Side-chain replacements in a minibinder against a streptococcal protein

The target is the Bacillus transposase protein from Streptococcus, possibly a single domain of it.

Target sequence: MGVTYSAAESKALIQAMTNNIQIANEITDRLSSGCDHLIASLDSGELQGAAYTAGKGLFTAIIIPSIKKLQAAIDAIQVELTTYSKGRCSDFQIRNPGS

Starting binder sequence: MLKKLLKAAIKLWEFLKKERKEFEKAVSKFYDSLAKSGDPGARKAIAAIKDLQEEYTKLFKKFDREVAETLEKLKKASSSEESSE

Every structure and binding outcome described here was computed, and nothing was measured.

Mutant 1. Binder leucine 5 was changed to threonine, and glutamate 55 to glutamine. Leu5, in the first helix, had rested against target Met17, Glu80 and Tyr84, while Glu55, in the second, had formed a salt bridge with target Arg30. Predicted affinity fell, and the starting sequence remained the parent. No reliable bound arrangement emerged. Either the loss of nonpolar surface or the loss of charge could have been responsible.

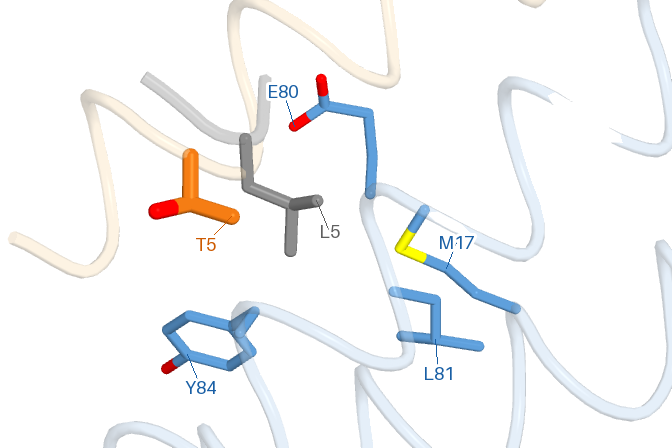
Leucine 5 to threonine near target Met17, Glu80 and Tyr84, with the old side chain gray, the new one orange and target residues blue. Each close-up shows one of several predicted models, with close polar atoms joined by dashes; some don't hold up in repeat predictions, and the text doesn't count them.

Mutant 2. Alanine 45, which only grazed target Leu38 and Ser41 from the second helix, was changed to valine. The replacement was predicted to be tolerated, without benefit, and was not kept. Val45 reached target Leu42, but binder Leu52 lost contact with target Leu31, so gain and loss may have cancelled.

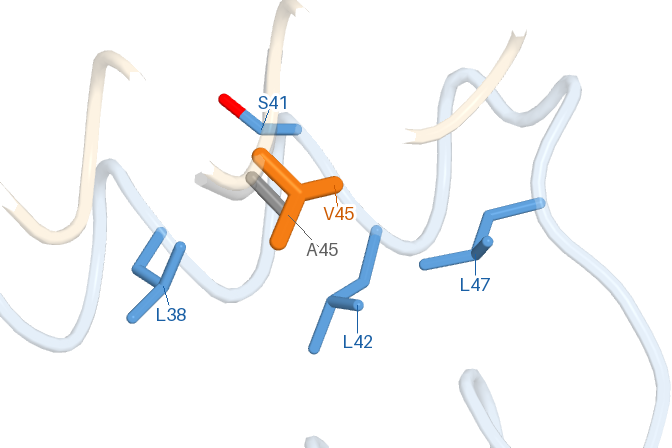
Alanine 45 to valine, with target Leu38, Ser41 and Leu42.

Mutant 3. Alanine 8 was changed to serine, lysine 73 to methionine and alanine 77 to leucine. Ala8 had touched target Glu80. Late in the second helix, Lys73 and Ala77 had only brushed target Leu13, with Lys73 also skimming Ala16. The modelled interface improved, and this became the parent sequence. Ser8 stayed against Glu80, Met73 settled on Leu13, and Leu77 reached target Tyr5, Glu9 and Leu13. Binder Trp13 also gained target Asn20 and Ile77. Better nonpolar coverage around Leu13 was a plausible cause, although no replacement was tested separately.

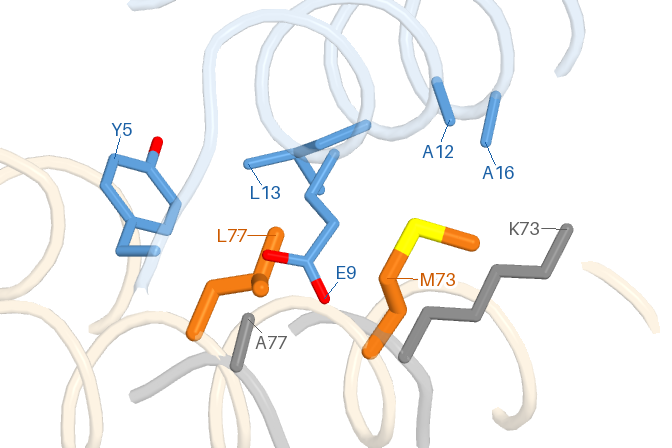
Alanine 77 to leucine and lysine 73 to methionine, with target Tyr5, Glu9, Leu13 and Ala16.

Mutant 4. Lysine 4 was changed to leucine, leucine 34 to phenylalanine and glycine 41 to glutamine. Lys4 had no consistent partner, Leu34 had leaned on Leu47 in a target loop, and Gly41 had lain at the fringe of target Glu46 and Leu47. The mutant was less likely to bind, by the model, and was set aside. Its placement on the target was uncertain. Larger side chains at 34 and 41 may have crowded the loop.

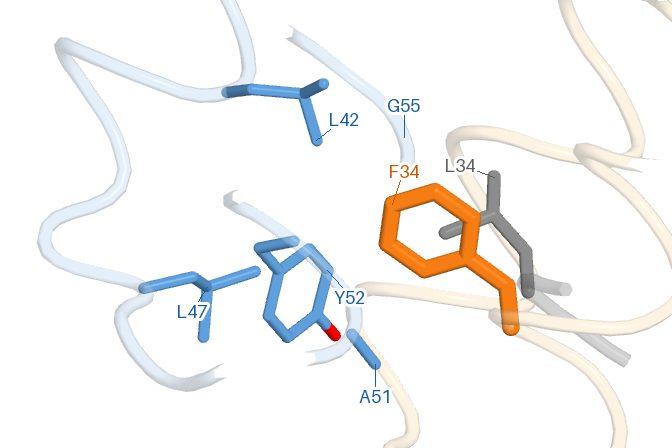
Leucine 34 to phenylalanine, with target Leu42, Leu47 and Tyr52.

Mutant 5. Glutamate 19 was changed to proline, and threonine 70 to asparagine. Glu19 had lain against target Lys69 and Leu70. Thr70 had touched target Ala16, Met17 and Asn20, hydrogen bonding to the last. Predicted affinity fell sharply, and the parent sequence stood. No dependable complex was obtained. Proline lacks the backbone hydrogen that a helix needs, and asparagine lacks threonine's methyl group, so either might have done the harm.

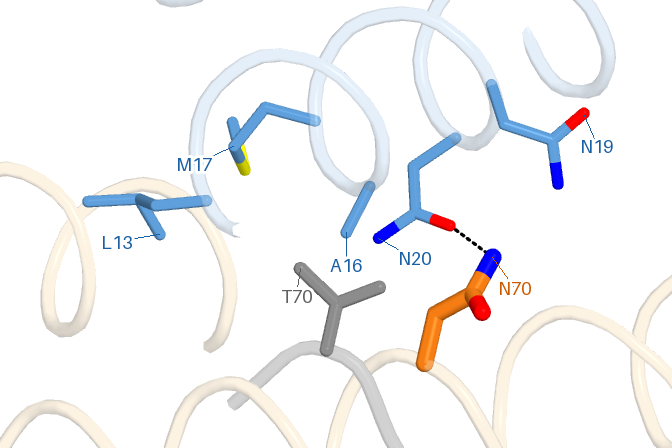
Threonine 70 to asparagine, with target Ala16, Met17 and Asn20.

Mutant 6. Leucine 5, lodged among target Met17, Glu80, Leu81 and Tyr84, was changed to glutamate. This single replacement was predicted to be severely damaging and was discarded. The binder could no longer be placed with confidence. A carboxylate was probably costly to bury in this largely nonpolar site, especially beside the negative Glu80.

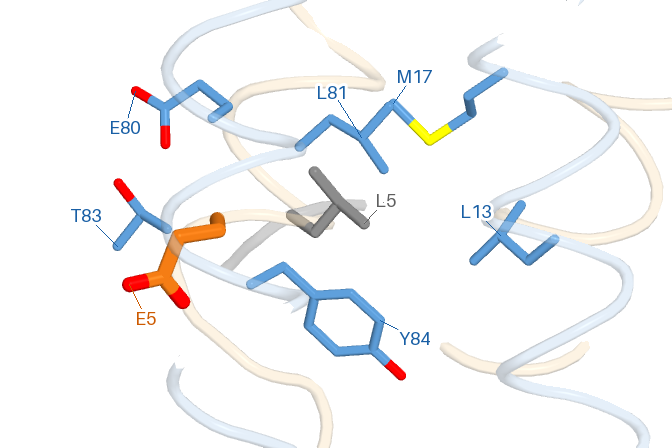
Leucine 5 to glutamate, with target Met17, Glu80, Leu81 and Tyr84.

Mutant 7. Aspartate 39 was changed to phenylalanine, lysine 44 to methionine and leucine 77 to glutamine. Asp39, in the loop between the binder's helices, had touched target Leu47 and hydrogen bonded to the backbone of Gln48. Lys44 had formed a salt bridge with target Glu46, and Leu77 had covered target Tyr5, Glu9 and Leu13. The mutant was predicted to bind far more weakly and was dropped. No convincing binding mode remained. Each replacement removed chemistry suited to its surroundings, so the cause could not be singled out.

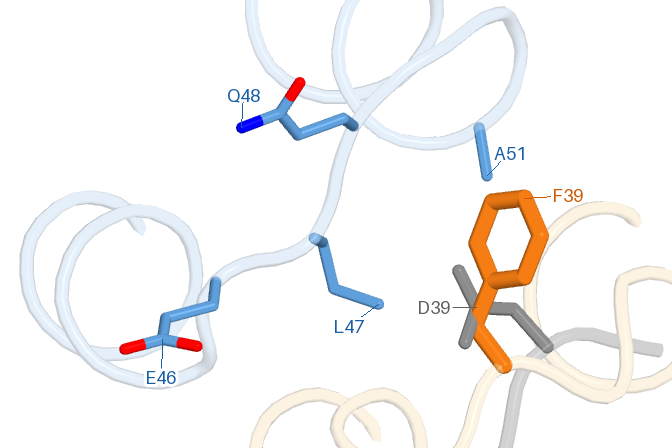
Aspartate 39 to phenylalanine, with target Glu46, Leu47 and Gln48.

Mutant 8. Leucine 12, which met target Ala76 and Ile77 from the first helix, was changed to isoleucine. Predicted affinity rose, and the replacement entered the parent sequence. Ile12 kept those partners and added target Ala73, although binder Trp13 lost target Asn20 and binder Leu16 lost target Ile74. Since the two side chains are isomers, the advantage probably came from shape, with branching nearer the backbone suiting the shallow, alanine-lined surface.

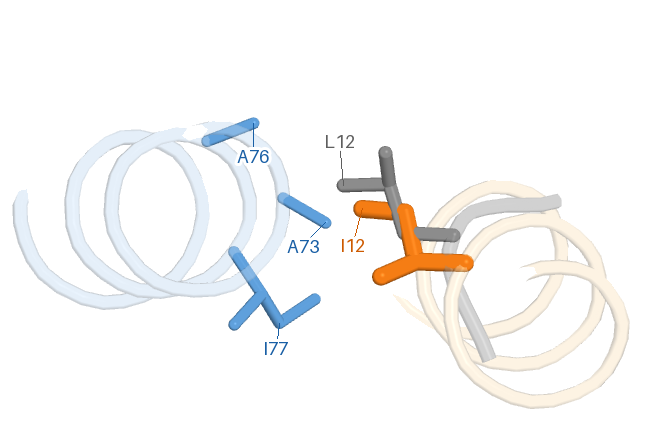
Leucine 12 to isoleucine, with target Ala73, Ala76 and Ile77.

Mutant 9. Leucine 16 was changed to phenylalanine, and phenylalanine 23 to methionine, both in the first helix. Leu16 had contacted target Leu70 and Ala73, and Phe23 had contacted target Leu31 and Ile63. The modelled interface improved greatly, making this the new parent sequence. Phe16 extended its reach to target Ala24 and Ile74, while Met23 kept Leu31 and exchanged Ile63 for Ser66. Binder Trp13 also met Ala24. The ring appeared to fill a nonpolar space between target helices, though this mutant alone could not divide the credit.

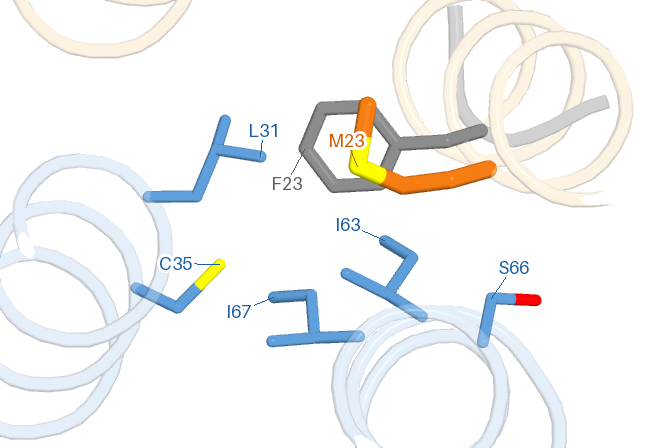
Phenylalanine 23 to methionine, with target Leu31, Ile63 and Ser66.

Mutant 10. Leucine 5 was changed to glutamine, isoleucine 12 to leucine and isoleucine 49 to leucine. On the target, Leu5 had touched Met17, Glu80 and Tyr84, Ile12 had touched Ala73, Ala76 and Ile77, and Ile49 had touched Leu38. By the model, the mutant was much less likely to bind, and it was rejected. Gln5 retained only Tyr84, Leu12 lost Ala73, and Leu49 scarcely reached Leu38. Packing thinned at every altered site, and the losses at 5 and 12 agreed with the earlier single replacements there.

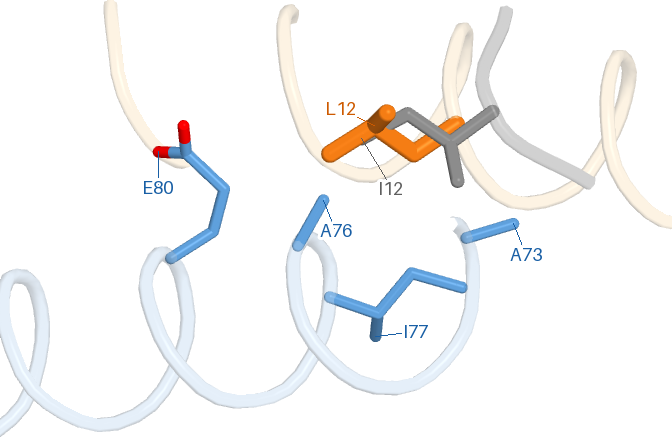
Isoleucine 12 to leucine, with target Ala73, Ala76 and Ile77.

Mutant 11. Phenylalanine 16 was changed to tyrosine, lysine 44 to leucine and phenylalanine 63 to arginine. Phe16 had sat among target Ala24, Leu70, Ala73 and Ile74, and Lys44 now only skirted target Glu46. Phe63, in the second helix, had spanned target Asn20, Ile23, Ala24 and Ile27. Predicted affinity dropped steeply, leaving the parent sequence in place. The modelling gave no trustworthy complex. Burying a hydroxyl at 16 or a charge at 63 could each have been costly.

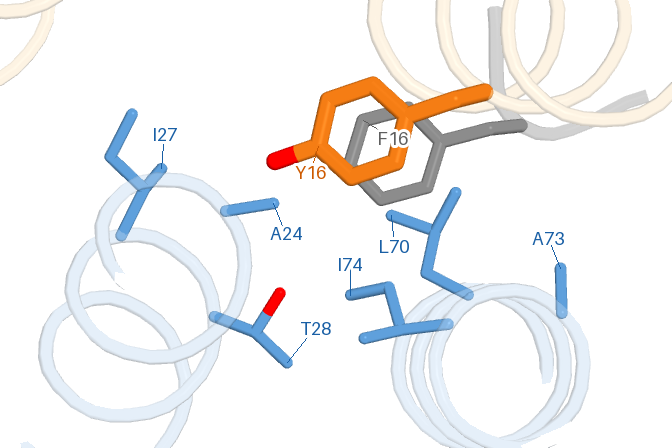
Phenylalanine 16 to tyrosine, with target Ala24, Leu70, Ala73 and Ile74.

Mutant 12. Phenylalanine 16, in contact with target Ala24, Leu70, Ala73 and Ile74, was changed to leucine, with Met23 left in place. The modelled interface deteriorated markedly, and phenylalanine was retained. Leu16 held only Leu70, while binder Trp13 lost target Ala24 and binder Met23 lost target Leu31. This isolated Phe16 as a major contributor and suggested that its ring also helped to seat its neighbours.

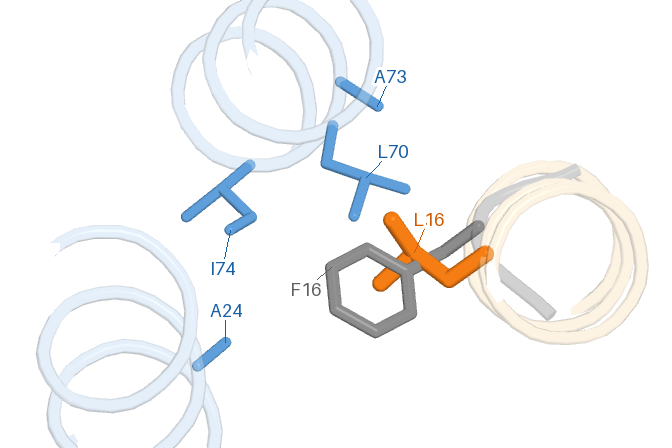
Phenylalanine 16 to leucine, with target Ala24, Leu70, Ala73 and Ile74.

Mutant 13. Glutamate 19, which lay against target Lys69, was changed to leucine. The mutant was predicted to bind more weakly and was not carried forward. Leu19 met target Ile67 instead, and contacts shifted along the first helix, with binder Ile12 losing target Ala76 and binder Trp13 losing target Ala24. The new nonpolar contact may have drawn the helix out of its better position.

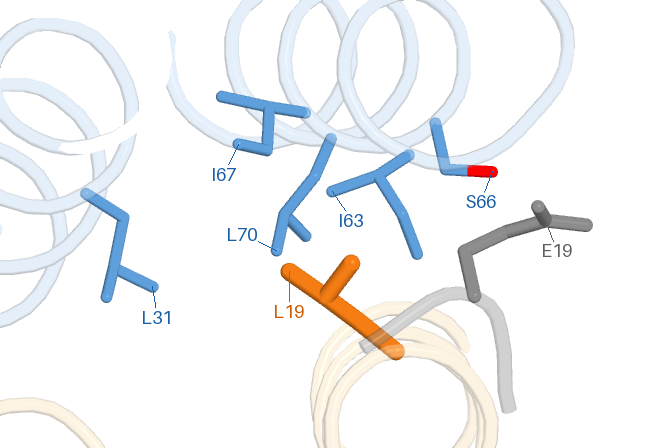
Glutamate 19 to leucine, with the old binder laid onto the new pose beside target Ser66, Ile67 and Leu70.

Mutant 14. Alanine 42 was changed to isoleucine, leucine 77 to histidine and glutamate 82 to tyrosine. Ala42 had made glancing contact with target Leu47, Leu77 had covered target Tyr5, Glu9 and Leu13, and Glu82, in the tail, had no regular partner. The combination was predicted to be highly damaging and was discarded. Ile42 reached target Ala51, His77 lost Tyr5, and Tyr82 stayed free. Binder Ala26 and Phe30 lost target Ile63 and Phe59, respectively. Either the more polar histidine or the added bulk at 42 may have unsettled the fit.

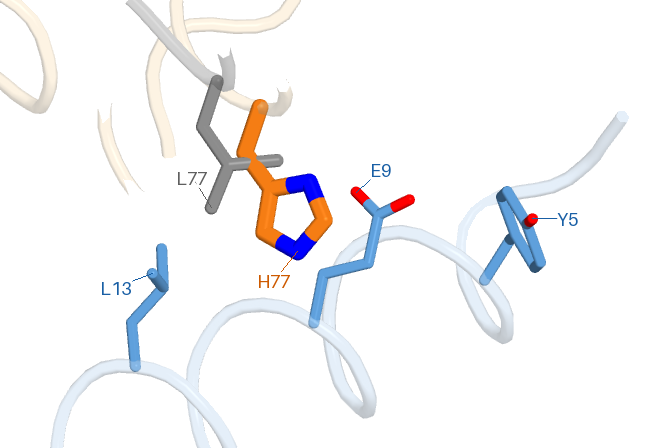
Leucine 77 to histidine, with target Tyr5, Glu9 and Leu13.

Mutant 15. Phenylalanine 16 was changed to asparagine, and isoleucine 49 to valine. Phe16 had occupied the site formed by target Ala24, Leu70, Ala73 and Ile74, and Ile49 had rested on target Leu38. Predicted affinity fell, so the parent sequence was kept. Val49 still touched Leu38, whereas Asn16 traded the ring's packing for a hydrogen bond to the backbone of Leu70. That bond may have offered partial compensation, since the decline was smaller than with leucine at 16.

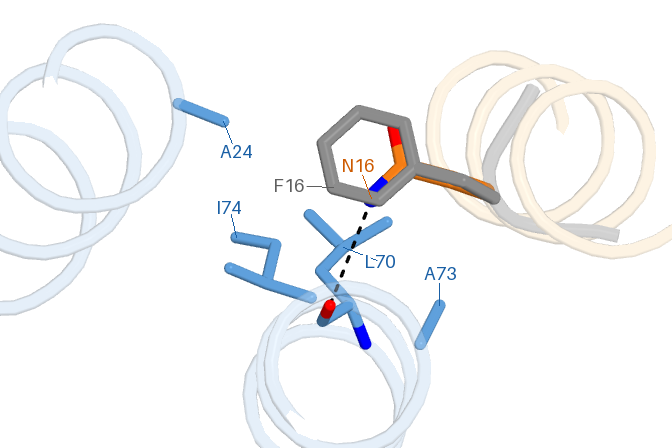
Phenylalanine 16 to asparagine, with target Ala24, Leu70, Ala73 and Ile74.

Mutant 16. Glutamate 55, which lay along target Arg30 and formed a salt bridge with it, was changed to aspartate. Predicted affinity was essentially unchanged, and glutamate stayed. Asp55 preserved the salt bridge but not the packing, suggesting that the extra length mattered little.

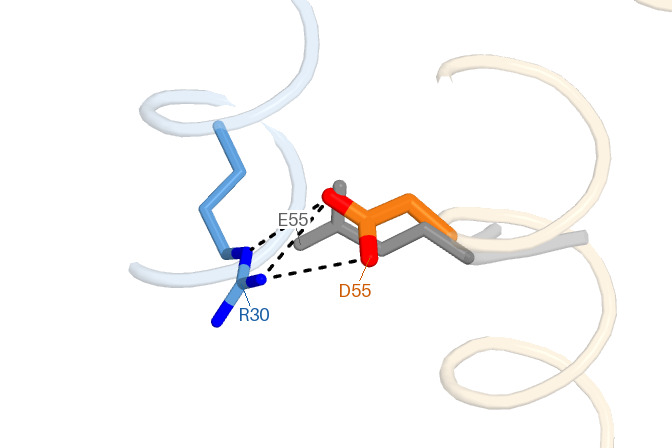
Glutamate 55 to aspartate, with target Arg30.

Mutant 17. Alanine 48, in the second helix and only just within reach of target Leu38, was changed to isoleucine. The mutant was about as likely to bind as the parent sequence, by the model, and was not adopted. Ile48 pressed against target His37 and Leu38. The contacts did not explain why this brought no gain.

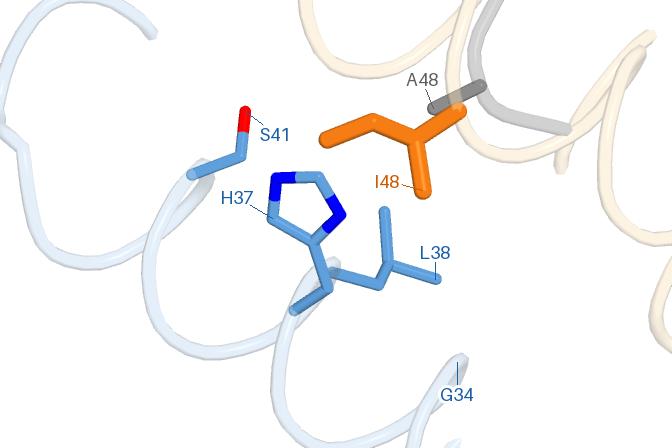
Alanine 48 to isoleucine, with target His37 and Leu38.

Mutant 18. Isoleucine 12 was changed to phenylalanine, alanine 45 to lysine and phenylalanine 63 to glycine. On the target, Ile12 had touched Ala73, Ala76 and Ile77, Ala45 had grazed Leu38, and Phe63 had covered Asn20, Ile23, Ala24 and Ile27. The modelled interface deteriorated badly, and the mutant was rejected. Lys45 met target Ser41 and Leu42, while Gly63 hardly reached Ile23. Phe12 extended to target Ala24 and Ile74, and binder Phe16 shifted from Ala73 toward Ile27. Glycine probably left a cavity and weakened its helix, while the new ring may have competed with Phe16.

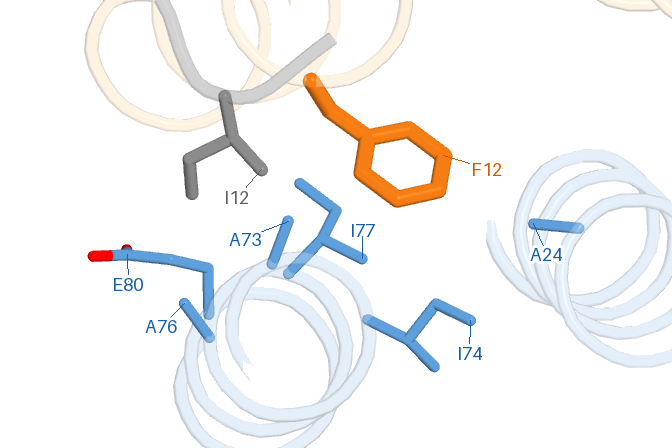
Isoleucine 12 to phenylalanine, with target Ala24, Ala73, Ile74 and Ile77.

Mutant 19. Lysine 11, which had no lasting target contact, was changed to arginine, and glutamate 55, the partner of target Arg30, to aspartate. The pair was predicted to be tolerated but no better, and was not kept. Arg11 remained unengaged, and Asp55 again held the salt bridge. Both replacements conserved charge, which probably explained their neutrality.

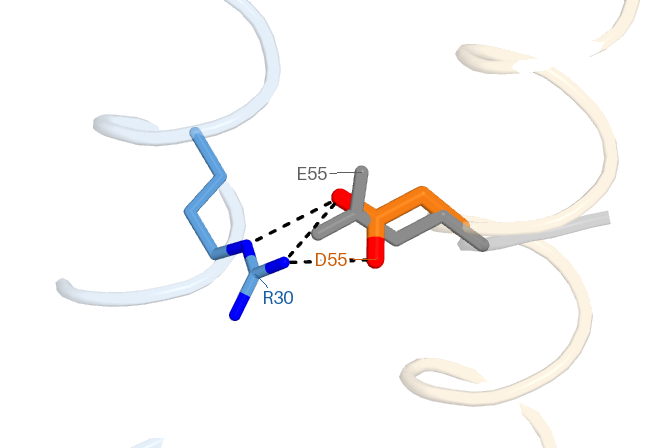
Glutamate 55 to aspartate, with target Arg30.

The best design was mutant 9, which was predicted to bind far more tightly than the starting binder and had a confidently modelled interface. It carried Ser8, Ile12, Phe16, Met23, Met73 and Leu77.

Final binder sequence: MLKKLLKSAIKIWEFFKKERKEMEKAVSKFYDSLAKSGDPGARKAIAAIKDLQEEYTKLFKKFDREVAETLEMLKKLSSSEESSE

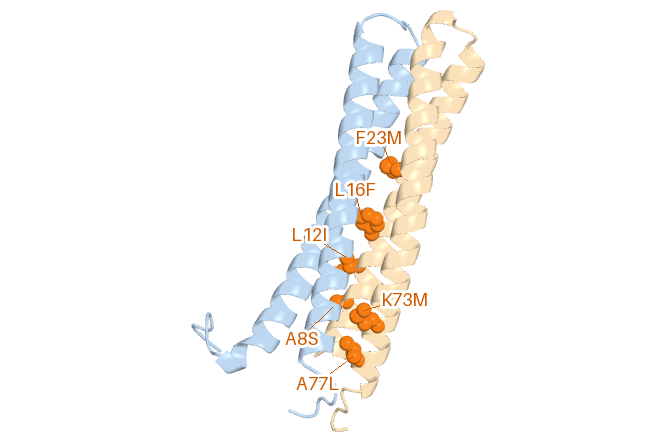
The final complex, with the target pale blue, the binder pale orange and the side chains that differ from the start as orange spheres.

Against this target, the predictions favored closely fitted nonpolar side chains along both binder helices. The clearest preferences lay in the first helix: phenylalanine at 16 among target Ala24, Leu70, Ala73 and Ile74, isoleucine at 12 over target Ala73, Ala76 and Ile77, and leucine at 5 against target Met17 and Tyr84. In the second helix, the favored design placed Phe63 across target Ile23, Ala24 and Ile27, and Met73 and Leu77 around target Leu13, although these were only ever varied alongside other positions.

The favored polar features were an acid of either length at 55, facing target Arg30, and glutamate rather than leucine at 19, beside target Lys69. Thr70 also kept a hydrogen bond to target Asn20. Extra nonpolar bulk at 45 or 48 brought no predicted gain. The predictions argued against polar residues at 5 and against replacing Phe16, and, less directly, against losing the ring at 63, putting polar side chains at 77, or introducing proline or glycine within the helices.